The starting design is a nanobody that sits against a helix of its target, a bacterial Pleckstrin homology domain-containing protein from Bacillaceae. All structures and binding outcomes described here come from computation, and none has been measured.

Target sequence: MKRISSQSYFTVKRRIEWNKQYSVEVQHSLDLFEDKIVTSSQSFFLKDVFDLSYKPFSTGTGILYLHTNQGVFPFQIQSNPQDFIEAFRVLK

Starting design: EVQLVESGGGLVQAGESLRLSCAASGSTSGIGIMGWYRQPPGKQREGVAAITPEGITIYAESVKGRFAISKANAKNTVYLQMNSLRPEDTAVYYCKVNRGGRPYWGQGTQVTVSS

Residues are numbered sequentially along each chain, not by an antibody scheme. The binder's CDR1 and CDR3 meet the acidic part of the helix, around target Asp83 and Glu86. CDR2 covers the nonpolar part, at target Ala87, Val90 and Leu91, and reaches Ile4 on a nearby strand. In the framework, Tyr37 hydrogen-bonds to target Glu86, and Lys64 forms a salt bridge with target Glu34. Lys96 of CDR3 pairs with target Glu86 but also lies near the like charge of target Arg89. Each trial alters the best design so far, called the parent.

The first trial is Ile33Lys in CDR1. The isoleucine rests against target Asp83, Glu86 and Ala87, and makes a backbone hydrogen bond to Asp83. The change is computed to be strongly unfavorable, and the variant has no reliable binding pose. Although the neighboring acids might seem to invite a positive charge, the position probably depends on compact nonpolar packing that a long, flexible lysine cannot supply.

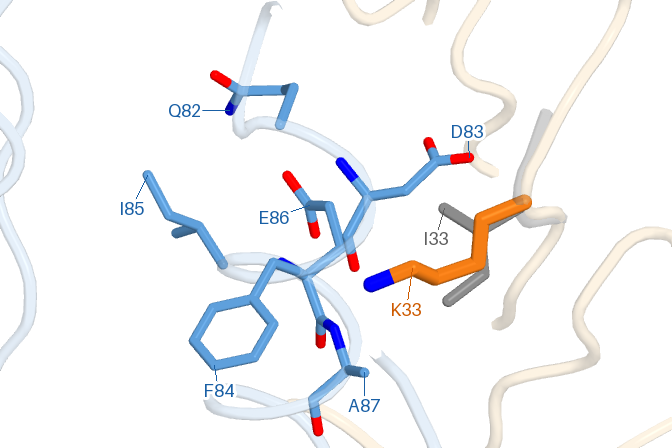
Ile33Lys laid onto the parent's pose beside target Asp83, Glu86 and Ala87, with the old side chain in gray, the new one in orange and target residues in blue. These views use one predicted model apiece and draw its polar contacts as dashes; some don't hold up in repeat predictions, and the text doesn't count them.

Ile58Leu alters a CDR2 residue that nestles among target Ile4, Ala87, Val90 and Leu91. The variant ranks far lower, and its placement on the target becomes uncertain. Leucine matches isoleucine in size and is similarly hydrophobic but branches farther from the backbone, so this patch appears to be sensitive to shape.

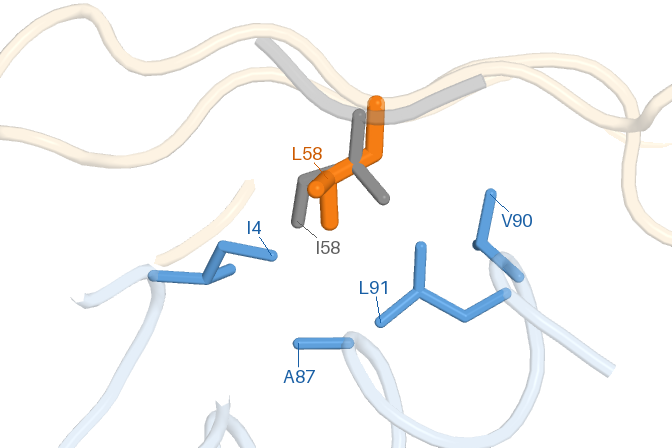
Ile58Leu with target Ile4, Ala87, Val90 and Leu91.

Ala50Asp, also in CDR2, replaces a methyl group that lies against target Val90. A much weaker binder is expected, and no dependable pose emerges. Aspartate would press a charge against a nonpolar side chain, close to the acidic target Glu86, which likely makes it costly to bury.

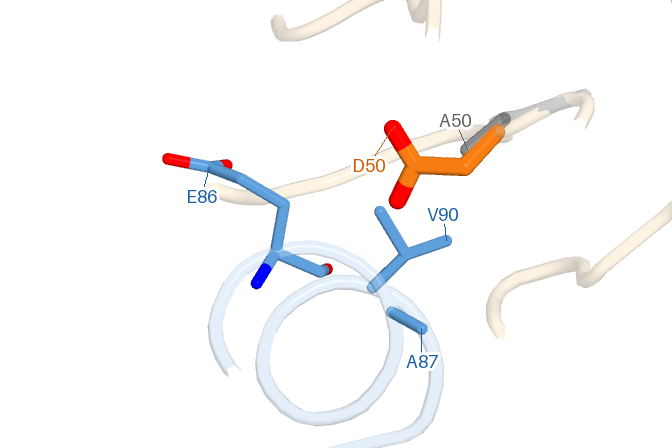
Ala50Asp laid onto the parent's pose, with target Glu86, Ala87 and Val90.

Ile56Ala shortens a CDR2 side chain that touches target Lys2 and Ile4. The modelled interface deteriorates sharply, leaving the binder's position in doubt. Alanine is probably too short to cover these residues. All changes so far are discarded, and the starting design remains the parent.

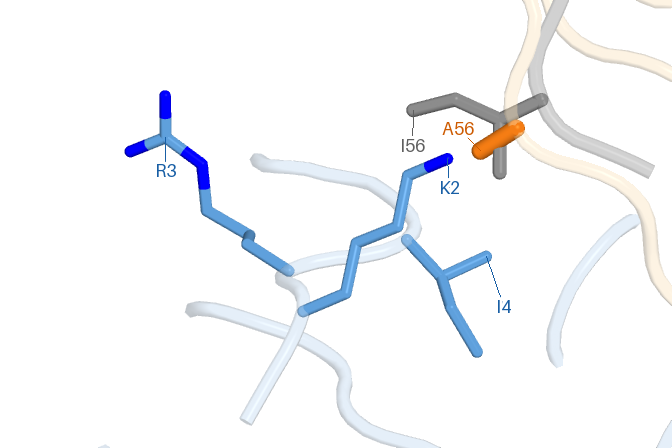
Ile56Ala with target Lys2, Arg3 and Ile4.

Thr57Pro falls between the two CDR2 isoleucines, at a residue with no consistent target contact. It is computed to be favorable and is carried forward. The proline makes no stable contact either, although binder Lys96 is no longer close to target Arg89. Proline restricts the backbone and may hold its neighbors in position for packing, but the contacts do not establish this.

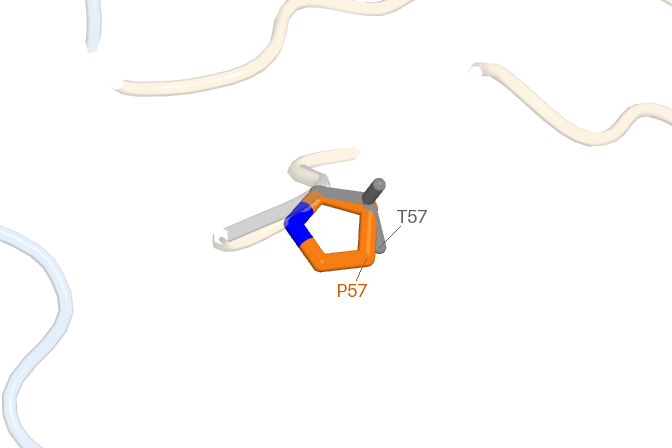
Thr57Pro, with no target residue close enough to be drawn.

Ile58Phe puts an aromatic ring in place of the isoleucine among target Ile4, Ala87, Val90 and Leu91. This design ranks far below its parent and is dropped. Phenylalanine reaches the same residues, but binder Ile33 loses its backbone hydrogen bond to target Asp83 and its packing against Glu86 and Ala87. The ring seems to be accommodated only by shifting the binder, which again points to a need for isoleucine's shape.

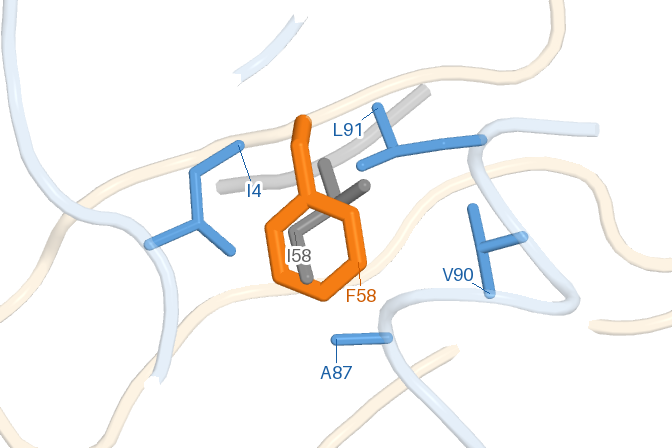
Ile58Phe with target Ile4, Ala87, Val90 and Leu91.

Asn98Leu replaces a CDR3 residue that hydrogen-bonds to target Asp83 in the parent. The modelled interface improves, and the variant becomes the new parent. Leucine lies against target Gln82, Asp83 and Glu86. Binder Ala50 regains contact with target Val90, while Lys96 returns to the vicinity of target Arg89. Covering the carbon portions of these polar helix residues is probably worth more than a hydrogen bond for which water can compete.

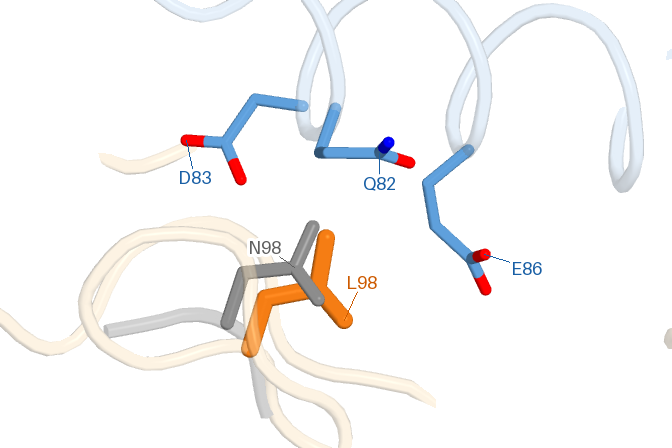
Asn98Leu with target Gln82, Asp83 and Glu86.

Ile58Phe is next tried with Leu98 in place, the isoleucine still touching target Ile4, Ala87, Val90 and Leu91. The variant is expected to be a far weaker binder and is not kept. The ring retains those partners, but Ile33 loses its backbone hydrogen bond to target Asp83, Ile56 leaves target Ile4, and Leu98 leaves target Gln82. Losses in all three CDRs suggest that the misfit disturbs the seating of the whole binder.

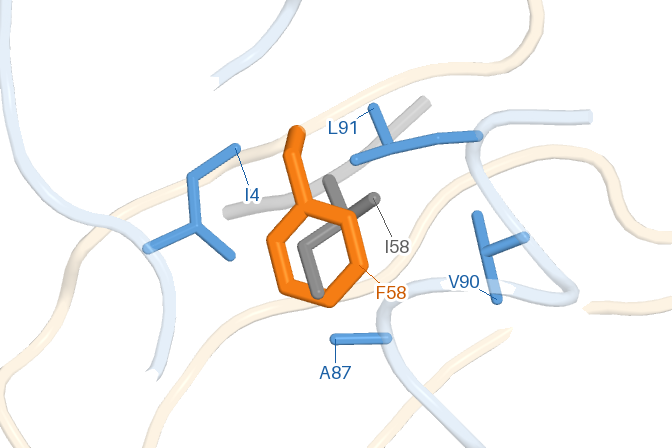
Ile58Phe in the Leu98 design, with target Ile4, Ala87, Val90 and Leu91.

Pro53Lys changes a CDR2 residue that only grazes target Asp83. The design ranks higher and takes over as the parent. The lysine forms no lasting contact, so no salt bridge accounts for the gain. Longer-range attraction to the acidic part of the helix is one possible cause, and a less constrained loop is another.

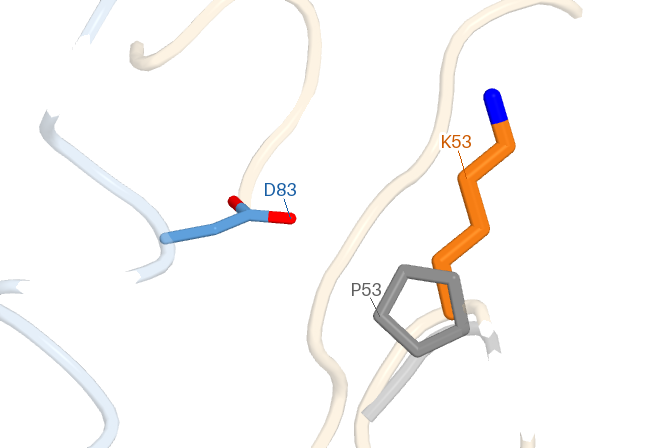
Pro53Lys with target Asp83.

Tyr59Glu removes a CDR2 ring that brushes target Leu91. The ranking is essentially unchanged, and the parent is retained. Glutamate does not consistently reach the target, and the tyrosine's marginal contact apparently contributes little.

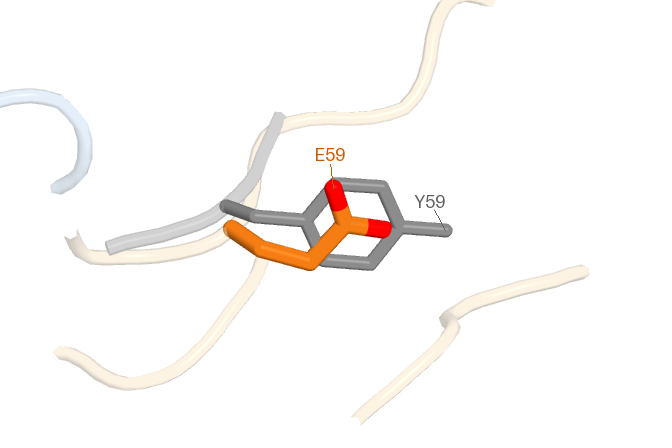
Tyr59Glu, with no target residue near enough to show.

Gly101Thr adds a side chain in CDR3, where the glycine lightly touches target Asn80 and Gln82. The change is computed to be unfavorable and is discarded. Threonine packs against target Gln82, and binder Gly100 gains a backbone hydrogen bond to target Asn80, but Tyr37 loses its contact with target Val90. The new contacts at the edge may come at the expense of more central packing, or the loop may need glycine's flexibility.

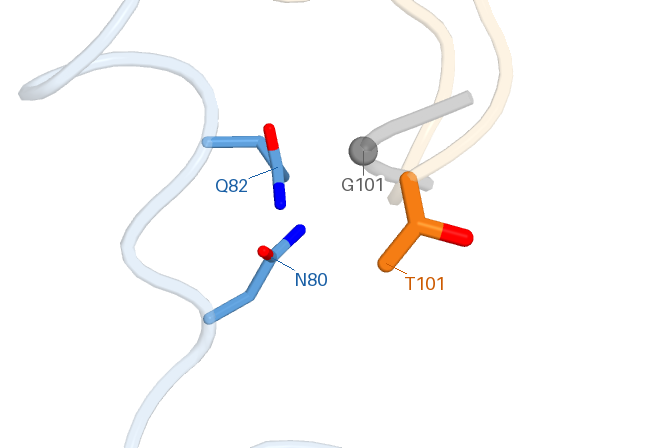
Gly101Thr with target Asn80 and Gln82.

Gly55Asp introduces a charge at a CDR2 position with no regular partner on the target. The modelled interface neither improves nor deteriorates appreciably, so the parent stands. The aspartate also stays clear of the target and presumably remains in water.

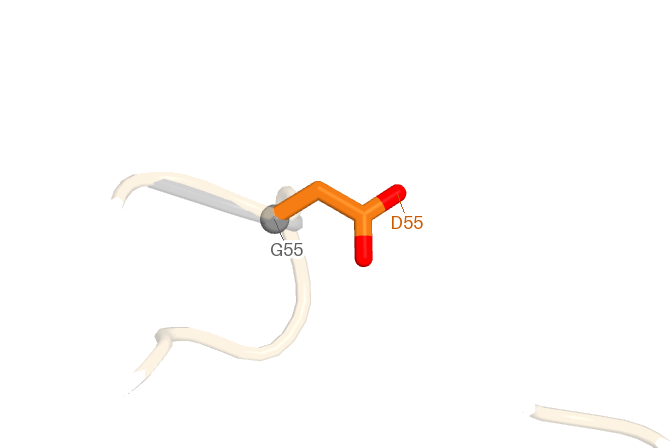
Gly55Asp, with no target residue in drawing range.

Arg102Thr removes a positive charge from CDR3, at a residue that makes no sustained target contact. The variant ranks about level with the parent and is not adopted. Threonine likewise finds no partner, suggesting that this charge matters little to the interface.

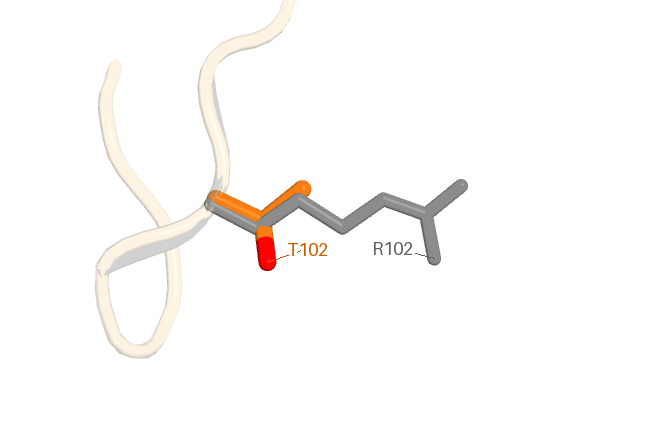
Arg102Thr, shown without target residues because none is close.

Ser29Pro alters a CDR1 residue that has no stable contact with the target. The change is computed to be roughly neutral and is set aside. Proline adds no contact, and binder Tyr37 loses its packing against target Val90. That loss alone is therefore unlikely to explain the Gly101Thr result.

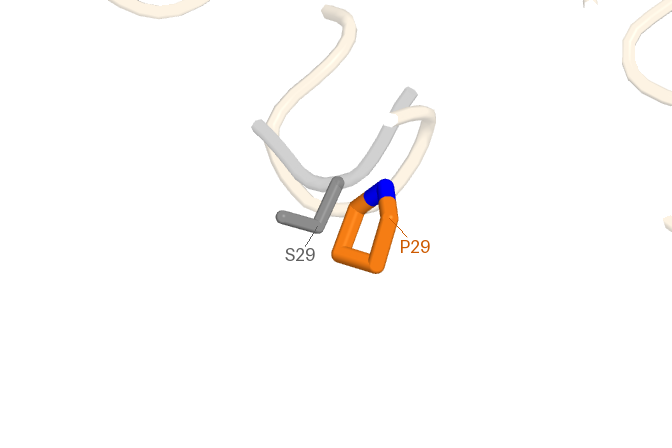
Ser29Pro, with no target residue nearby to draw.

Gly32Tyr places a large ring in CDR1, where the glycine just reaches target Asp83. The modelled interface deteriorates severely, with no trustworthy pose, and the change is rejected. Tyrosine may crowd the helix or distort the backbone that positions the adjacent Ile33.

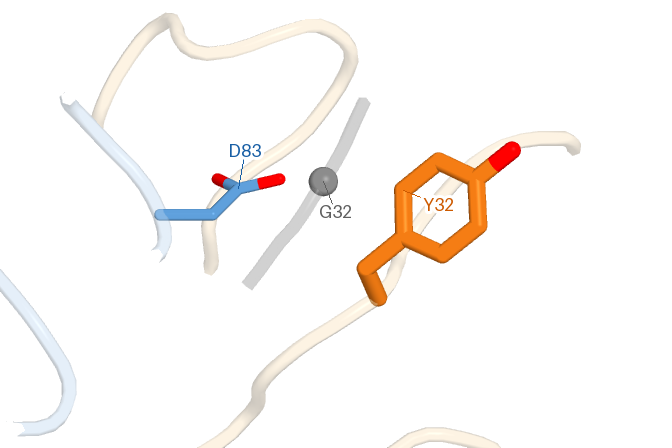
Gly32Tyr with target Asp83.

Glu54Asp shortens an acidic CDR2 side chain that does not steadily engage the target. Binding is expected to stay about the same, and the parent is kept. Aspartate preserves the charge and also lacks a partner, so little effect is unsurprising.

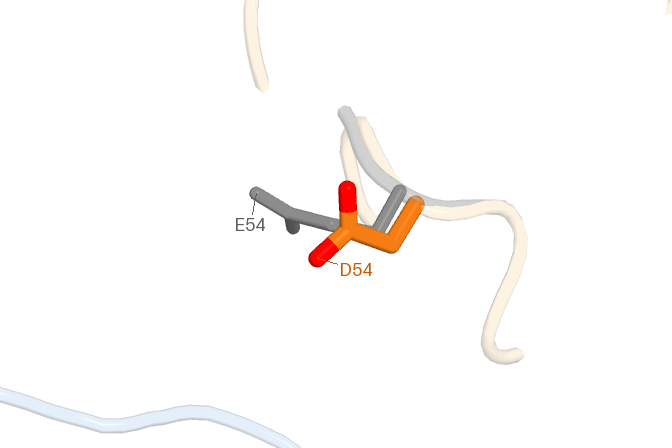
Glu54Asp, with no target residue close enough to appear.

Gly100Gln adds a polar side chain at a CDR3 position that skims target Asn80. It ranks much like the parent and is not carried forward. Glutamine makes the same faint contact, probably leaving most of its side chain in solvent.

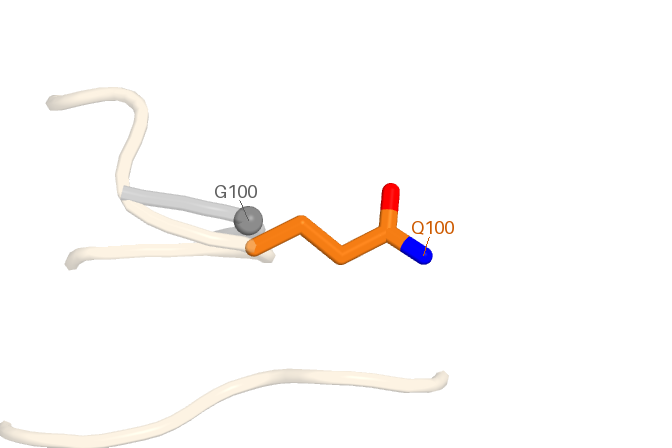
Gly100Gln, with no target residue drawn.

The best design overall carries Pro53Lys/Thr57Pro/Asn98Leu. It ranks far higher than the starting design, and its interface is predicted with confidence.

Final design: EVQLVESGGGLVQAGESLRLSCAASGSTSGIGIMGWYRQPPGKQREGVAAITKEGIPIYAESVKGRFAISKANAKNTVYLQMNSLRPEDTAVYYCKVLRGGRPYWGQGTQVTVSS

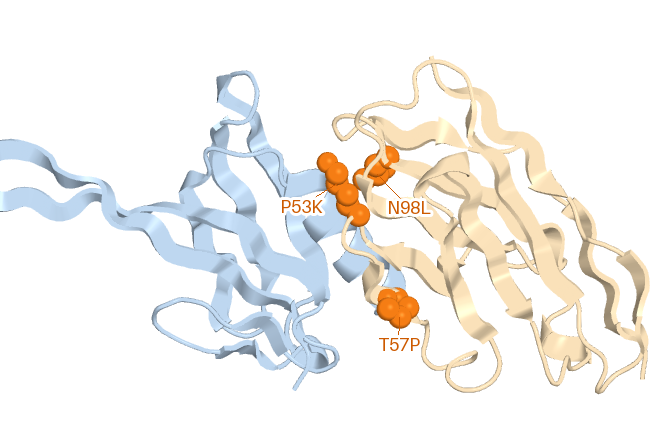
The final complex, with the target in pale blue, the binder in pale orange and the side chains that differ from the start as orange spheres.

For this target, the predictions favor closely fitted nonpolar side chains along the helix and the nearby strand. The binder needs isoleucine's shape at position 58 against target Ile4, Ala87, Val90 and Leu91, and enough hydrophobic reach at 56 to cover target Lys2 and Ile4. A small, uncharged residue at 50 suits target Val90. Even over the acidic stretch at target Asp83 and Glu86, Ile33 is preferred to lysine and Leu98 to asparagine. Binder Tyr37 and Lys96 provide polar partners for target Glu86, and Lys64 for target Glu34, although these positions are not varied here.

Pro57 and Lys53 are also favored, apparently through indirect effects, while positions 29, 54, 55, 59, 100 and 102 tolerate the substitutions tried. The predictions argue against a charge at 33 or 50, a shortened side chain at 56, leucine or phenylalanine at 58, and added bulk at Gly32 or, less severely, Gly101.